Biochemist: A loop tryptophan, just ahead of the target's CGPC motif, stands out at this site. The target is a TlpA family protein disulfide reductase from unclassified Candidatus Eisenbacteria, possibly just one domain, and the binder is a nanobody.

Target sequence: MSSGSLPRWIAFTTTALMLGAAVATAEAGDMMAPAFAVKTVDGKTLKLADLRNKPVILDFWATWCGPCRASMPDLNDMQARYGTKGLTVIGMSVDETGPAPVKRFAGQLGVKFTIAMANDEVLDAYGPIRSIPTTFFINRKGEIVRRVIGRIDTETMNAYVQEILE

Starting nanobody: QVQLVESGGGLVQPGGSLRLSCAASRSLGIGYRVGWYRQAPGKERESVASHRTGYPAEYADSVKGRFTISRDNAKNTVYLQMNSLKPEDTAVYYCTTTRTFSGVESWGQGTQVTVSS

Co-folded model of the target and the binder:
């Protein structure tokens, strides 16, 4: 049995050592929630700064938005279940009609959480808000943990609230 | 301030179509009403079309059924589709925005539309 002779030429295998530079990736969804100062439908000033160390659900909505209205029972339930743990649910209305019609509409829906009127500044700071509902889940450190465009089902709502209660 | 740049104007025969575009320097989302105005030679400026999120588009009676305002939010662009054009539609067309709560307006430089045989 004769063994085959190996060629004497050496194939260069270029091993490209990919030195991955550790690019510091900005953590998506963990940026600081922008400050705001708005009026509630009762005329009181509401500032994000007044909610330090509290978990916040900030929901952009309007009275003319069907999917927004369909989400209100779940938001009520979150406020009822977790209010004693500091949760504050805020319905940030983008209605142009002013606070009185929005207050009446929210009352007719049985809304039990805070309703506030958006201004251009909050829309710029949290924007672009291209469609509603758009919901921000803000933890006790003031970080946006989740931003959700569109209706949130009950299971997802519960999961996201648990993430900000810590 | 939003900066607005119109394009797509030109010369077209009666019965023709044009699509005007308006590029915005920033996203226009819910915080902005958008619109189109026109000014014919020797005439006052008039509203042609407007839109705000959650409401039907509004049109001047003279253009209803022929013109359509729309947006492409991914491109920060507002459109005016103009069909069945008439010589009376000859004007400079302006894109506008209005801030939803403060009412601050921004205007483009205008684009000429000429409908002529």
């Amino acid at each position: 049995m004769s063994s085959g002779s190996l060629p004497r030429w050496i194939a260069f295998t270029t091993t490209a050592l990919m030195l991955g530079a550790a690019v510091a990736t900005a953590e998506a969804g963990d940026m600081m929630a922008p400050a705001f100062a708005v009026k509630t439908v009762d005329g009181k000033t509401l500032k994000l700064a007044d909610l330090r160390n509290k978990p916040v659900i900030l929901d952009f909505w309007a009275t003319w938005c069907g999917p927004c209205r369909a989400s209100m029972p779940d938001l009520n339930d979150m406020q009822a279940r977790y209010g004693t743990k500091g949760l504050t649910v805020i319905g940030m209305s983008v209605d142009e009609t002013g606070p009185a019609p929005v207050k009446r509409f929210a009352g007719q829906l049985g809304v039990k959480f805070t309703i506030a009127m958006a201004n251009d500044e909050v829309l710029d700071a949290y924007g672009p808000i291209r469609s509603i509902p758009t919901t921000f889940f803000i933890n006790r450190k003031g970080e946006i943990v989740r931003r959700v465009i569109g209706r949130i089902d009950t299971e997802t709502m519960n999961a996201y609230v648990q993430e900000i209660l810590e | 301030q939003v900066q607005l740049v119109e394009s797509g104007g030109g010369l077209v025969q009666p019965g023709g179509s044009l699509r005007l575009s308006c590029a915005a320097s920033r996203s226009l989302g819910i915080g902005y009403r958008v619109g189109w105005y026109r000014q014919a030679p020797g005439k006052e400026r008039e509203s042609v079309a407007s839109h705000r999120t959650g409401y039907p588009a509004e049109y001047a009676d003279s253009v209803k059924g022929r013109f359509t305002i729309s947006r492409d939010n991914a491109k920060n662009t507002v459109y005016l589709q103009m069909n069945s054009l008439k010589p009376e539609d000859t004007a400079v067309y302006y894109c506008t925005t209005t801030r939803t709560f403060s009412g601050v307006e921004s205007w483009g430089q205008g684009t000429q539309v000429t409908v002529s045989s």

Numbering each chain sequentially, without an antibody scheme, how do they meet?

Structural biologist: All structures and outcomes here come from prediction, with no binding measured. The target offers that tryptophan, W64, loops around V94 and from P128 to I132, and helical D120, L123 and D124. The nanobody's I30 lies against V94 and I129, and its F101 against V94 and L123. Its R26 and R99 form salt bridges with the aspartates, and its R52 with the target's E96.

Biochemist: All replacements are in the nanobody. What does S27→L do in CDR1?

Structural biologist: It is predicted to be harmless, with no gain, so the start remains the current lead. Serine touches the target's P128 and hydrogen-bonds to R130. Leucine rests against both, perhaps making up for the lost bond.

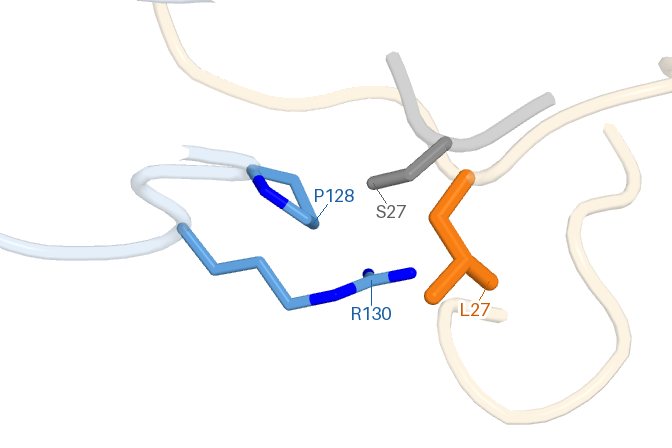
S27→L near target P128 and R130, with the old side chain gray, the new one orange and target residues blue. Only one of the repeated predictions is pictured each time, with dashes for its possible hydrogen bonds; the text follows the consensus of the predictions, so the two can differ.

Biochemist: And Y55→G/S102→K, in CDR2 and CDR3?

Structural biologist: This mutant underperforms in silico. Glycine gives up tyrosine's packing against the target's W64. Lysine gains a salt bridge with E121 but loses serine's side-chain hydrogen bond to D120. Either loss could matter.

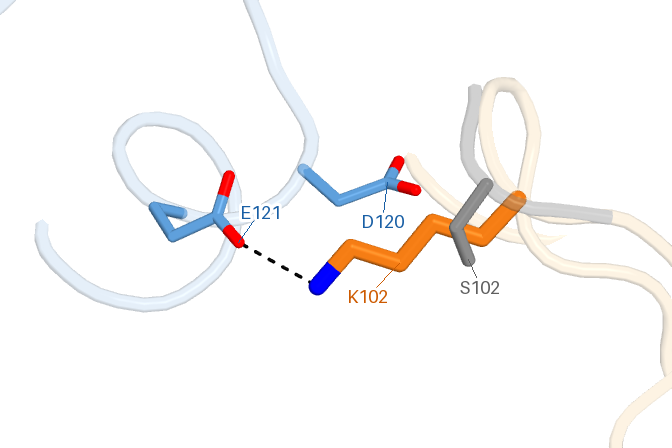
S102→K beside target D120 and E121.

Biochemist: What about I30→M/Y55→W?

Structural biologist: The pair is predicted to be harmful. Methionine in CDR1 trades the target's V94 for L123, keeping the backbone hydrogen bond with I129. Tryptophan finds no stable partner where tyrosine meets W64, so a bigger ring need not mean more contact.

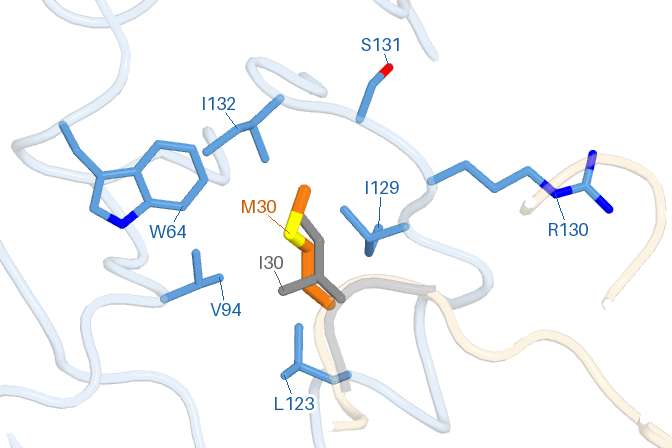
I30→M among target V94, L123, I129 and I132.

Biochemist: How does I30→F/R52→V fare?

Structural biologist: It underperforms the current lead in silico. Phenylalanine extends to the target's W64 and R130, but valine in CDR2 can only touch E96, where arginine forms a salt bridge. The nanobody's F101 also leaves V94 and A118. The lost charge pair and the bulkier ring are both suspects.

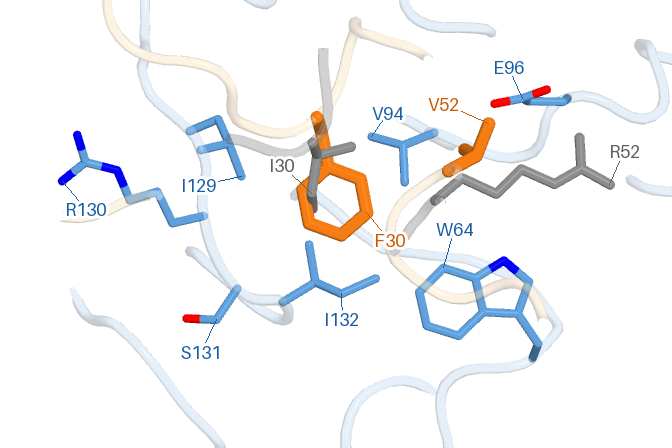
I30→F/R52→V with target W64, V94, E96 and I129.

Biochemist: What comes of G31→N/T53→Y?

Structural biologist: This mutant outperforms the start in silico and becomes the current lead. Glycine in CDR1 only grazes the target's helix, whereas asparagine lies against L123 and hydrogen-bonds to D124, a natural pairing of amide and carboxylate. Tyrosine in CDR2, like threonine, skims W64, and also brushes R130. The contacts point toward asparagine, but neither replacement is isolated.

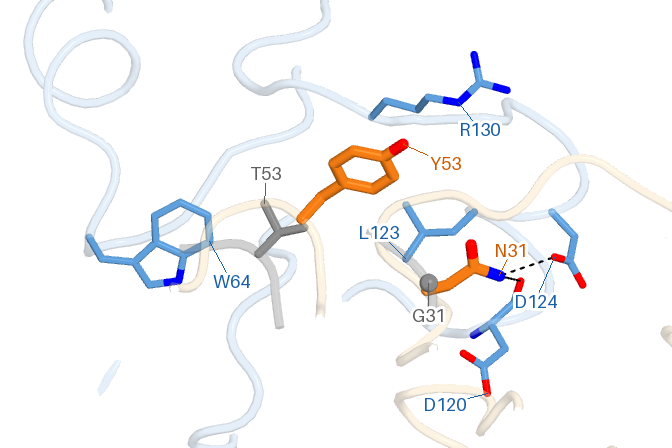
G31→N/T53→Y with target W64, L123, D124 and R130.

Biochemist: And G29→A/G54→S, in CDR1 and CDR2?

Structural biologist: Together they are predicted to be harmful. Both firm up glancing contacts, alanine with the target's P128 and I129, serine with W64, yet the nanobody's I30 loses V94. One of these loops may depend on glycine's backbone freedom.

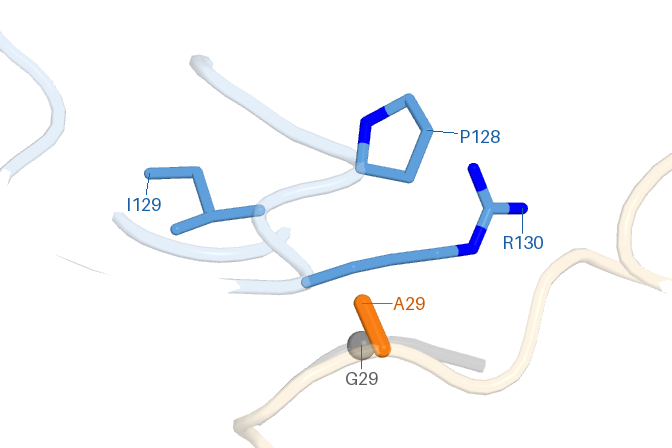
G29→A beside target P128, I129 and R130.

Biochemist: What does R99→K do in CDR3?

Structural biologist: It makes no real difference in silico and is not kept. Arginine forms salt bridges with the target's D120 and D124. Lysine retains the D124 bridge and still touches D120, though the nanobody sits differently. Either positive side chain seems to suit this acidic patch.

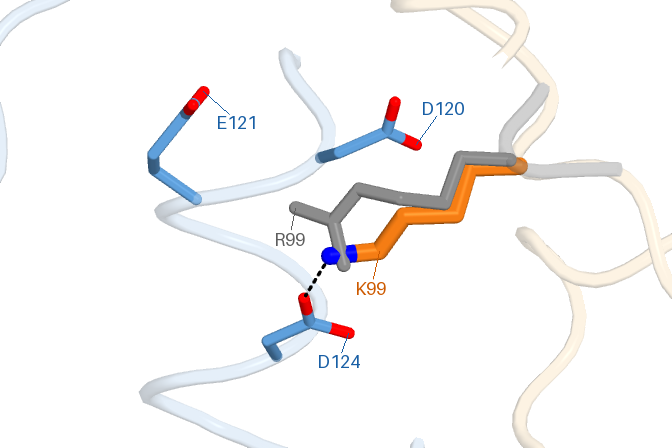
R99→K facing target D120, E121 and D124.

Biochemist: What about L28→R/Y32→H in CDR1?

Structural biologist: The prediction is that they are very harmful. Leucine originally just brushes the target's R130, and tyrosine D124. The mutant cannot be placed reliably on the target, so contacts offer no explanation. The original residues may help shape the loop.

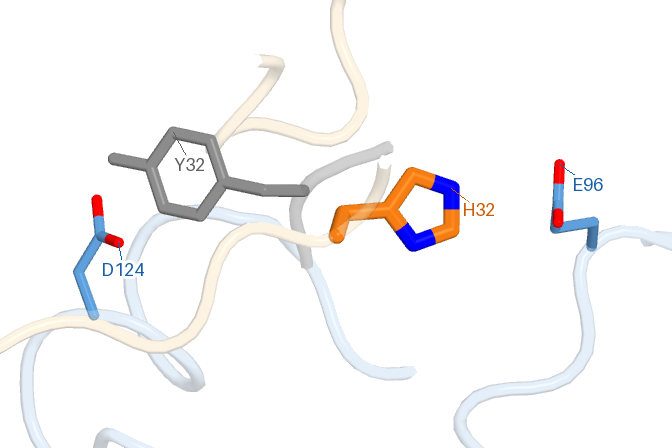
Y32→H, overlaid on the earlier design's pose, with target E96 and D124.

Biochemist: And S27→A/R99→K?

Structural biologist: This combination outperforms the current lead in silico and replaces it. Alanine touches the target's P128 just as serine does, and lysine again keeps the D124 salt bridge while losing the one to D120. Since lysine alone changes little, alanine probably contributes, by itself or with lysine, though the contacts don't show how.

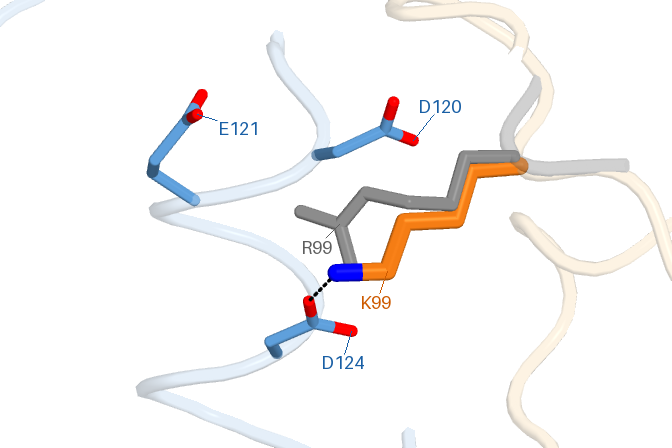
R99→K beside target D120, E121 and D124.

Biochemist: How does G29→F fare?

Structural biologist: It underperforms by a wide margin in silico. Glycine skims the target's P128 and I129, and the ring merely grazes I129. The nanobody's I30 and framework N73 lose their packing on R130, and F101 leaves V94. I infer that a side chain here disturbs CDR1, which also fits the earlier alanine mutant.

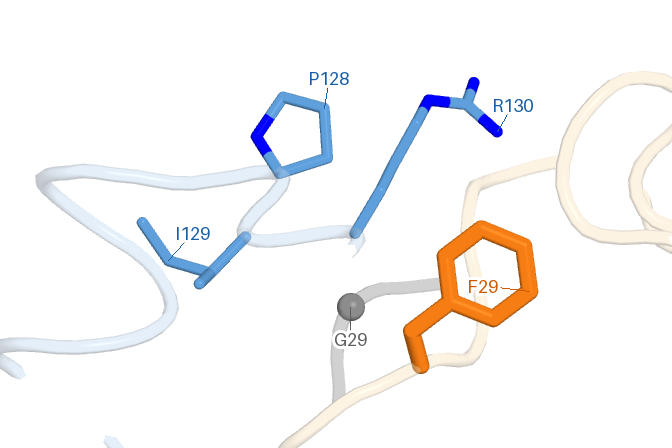
G29→F near target P128, I129 and R130.

Biochemist: What happens with I30→V/N31→D?

Structural biologist: They are predicted to be strongly harmful. The shorter valine keeps the backbone bond with the target's I129 but loses L123 and R130. Aspartate forfeits asparagine's hydrogen bonds to D120 and D124 and puts a negative charge beside D124. Repulsion plausibly compounds the thinner packing.

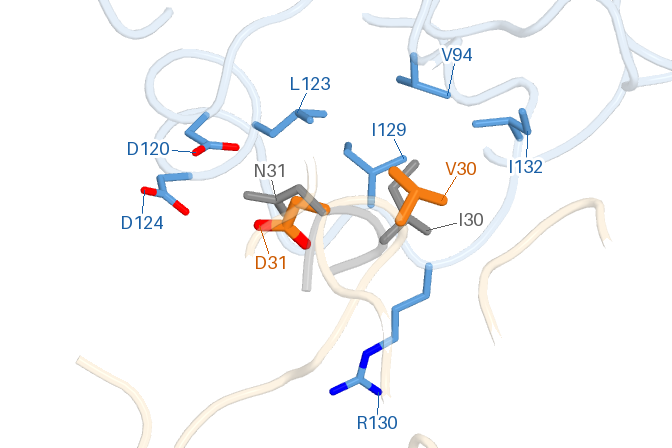
I30→V/N31→D with target D120, L123, D124 and I129.

Biochemist: And I30→V/K99→R?

Structural biologist: This mutant underperforms in silico. Arginine restores the salt bridge with the target's D120, while valine loses V94 and L123. Arginine and lysine are about equivalent in the earlier comparison, so the smaller hydrophobic side chain is the likelier cause.

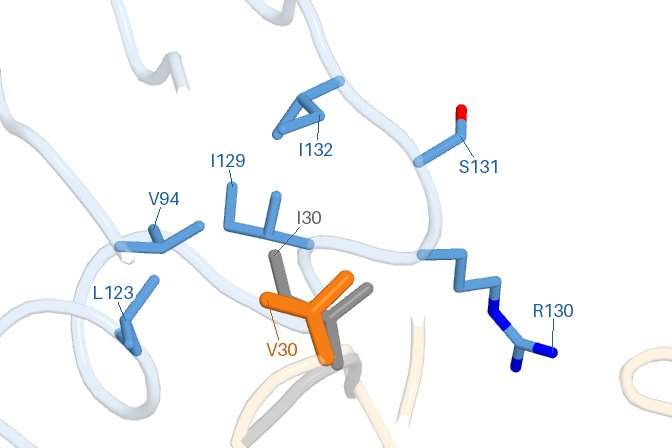
I30→V among target V94, L123, I129 and R130.

Biochemist: What does G54→Y do?

Structural biologist: It is predicted to be helpful, and this mutant is now the current lead. Glycine hardly reaches the target's W64. Tyrosine lies against W64, S131 and I132 and hydrogen-bonds to the I132 backbone, so both ring and hydroxyl appear useful. Elsewhere, the nanobody's R26 engages D124, although I30 loses V94 and R130, and R33 its salt bridge with E96.

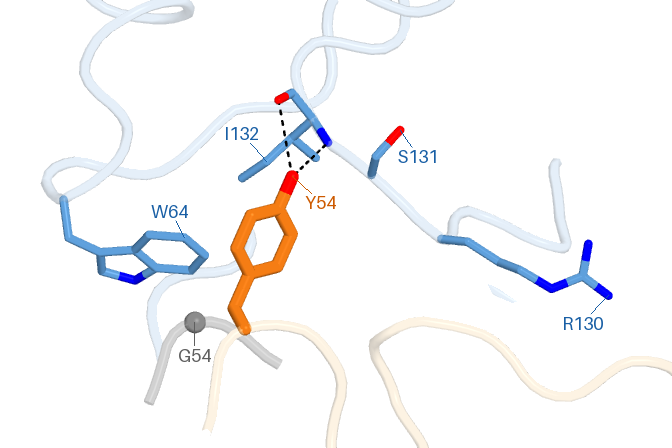
G54→Y with target W64, S131 and I132.

Biochemist: What about N31→Y?

Structural biologist: In silico it underperforms severely. Tyrosine covers the target's D120, L123 and D124 and still hydrogen-bonds to D124, but asparagine's bond to D120 goes, as does the packing of the nanobody's Y32 against D124. The ring may crowd a spot that suits a compact amide.

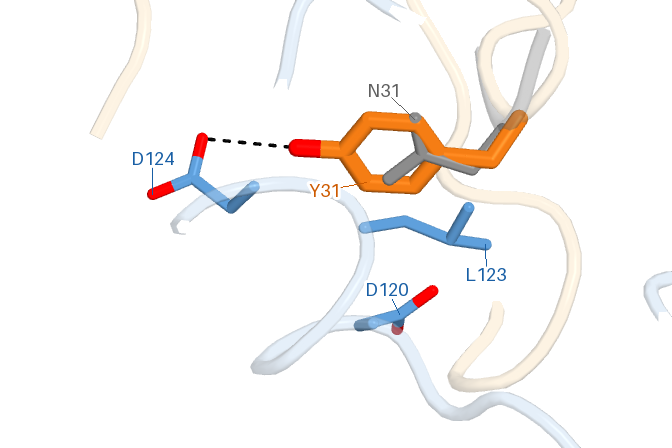
N31→Y against target D120, L123 and D124.

Biochemist: And Y54→N?

Structural biologist: That replacement is predicted to be harmful. Asparagine still meets the target's W64 but loses S131 and I132, including the backbone hydrogen bond. Tyrosine's value apparently lies in reaching across to that second loop.

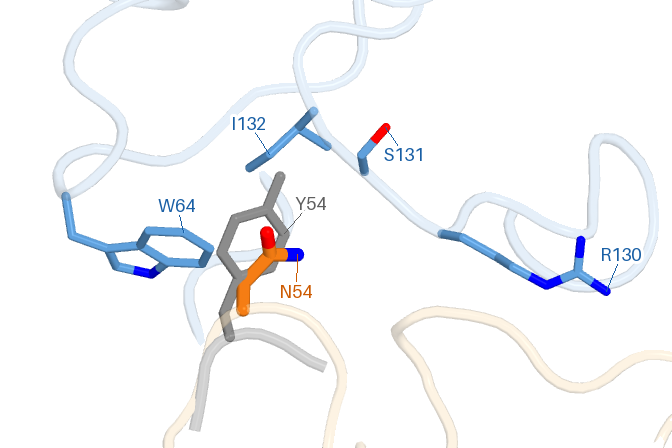
Y54→N near target W64, S131 and I132.

Biochemist: How does A27→P/S102→Y fare?

Structural biologist: It underperforms the current lead in silico. Proline keeps alanine's contact with the target's P128, but may constrain CDR1. Tyrosine packs against D120 and E121 and hydrogen-bonds to E121, yet loses serine's side-chain bond to D120. That echoes the mutant with lysine here, though neither isolates the position.

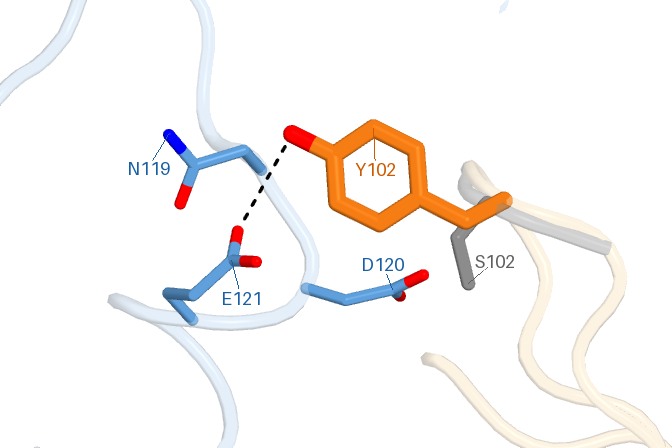
S102→Y beside target N119, D120 and E121.

Biochemist: And Y53→R/F101→M?

Structural biologist: The pair is predicted to be harmful. Tyrosine at 53 rests against the target's R130 and hydrogen-bonds to it, whereas arginine bonds only to its backbone and brings a like charge. Methionine keeps much of phenylalanine's packing but loses N119 and the backbone hydrogen bond to D120. Either could be responsible.

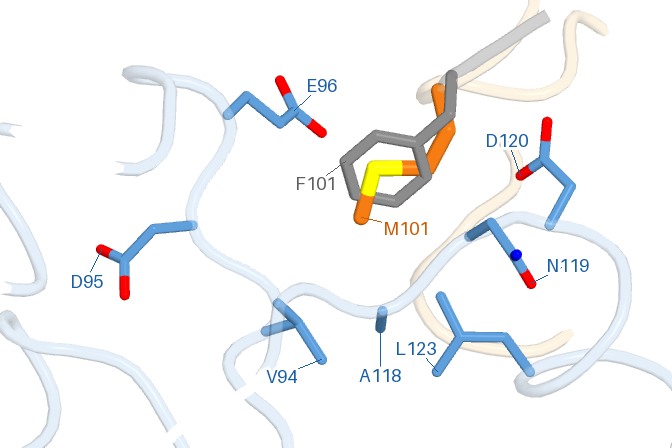
F101→M among target V94, E96, N119, D120 and L123.

Biochemist: Which design comes out best overall?

Structural biologist: The one carrying S27→A/G31→N/T53→Y/G54→Y/R99→K. It far outperforms the start in silico, with a confidently predicted interface.

Final nanobody: QVQLVESGGGLVQPGGSLRLSCAASRALGINYRVGWYRQAPGKERESVASHRYYYPAEYADSVKGRFTISRDNAKNTVYLQMNSLKPEDTAVYYCTTTKTFSGVESWGQGTQVTVSS

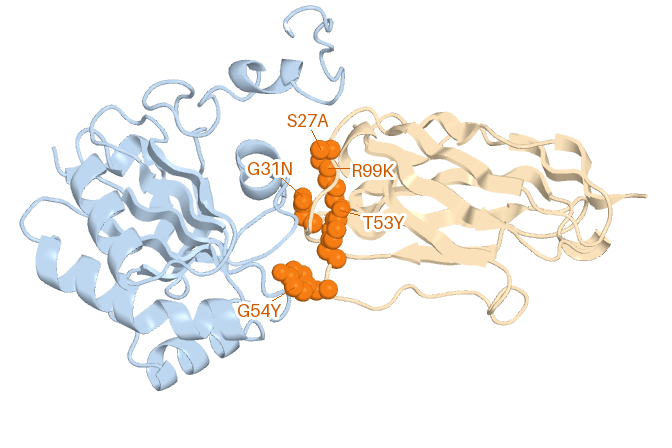
The final complex, with the target pale blue, the binder pale orange and side chains that differ from the start as orange spheres.

Biochemist: So what does this target want from a binder?

Structural biologist: At the target's D120 and D124, the predictions favor positive charges and hydrogen-bond donors: the binder's R26, lysine or arginine at 99, compact N31, Y32 and small S102. The target's E96 is matched by the binder's R52.

Nonpolar contact comes from the binder's F101 against V94 and L123, and from I30, which also pairs backbones with I129. Alanine at 27 suffices beside P128. Tyrosine at 54 spans the target's W64 and I132, while tyrosine at 53 meets R130.

The predictions argue against bulk at binder positions 29 and 31 and against shortening 54. Less certainly, since these come from paired replacements, they disfavor a negative charge at 31, valine at 30, and disturbing L28, Y32 or Y55. Extra contact is not enough in itself, and the modelled interface tends to suffer when it comes at the cost of an existing hydrogen bond to D120.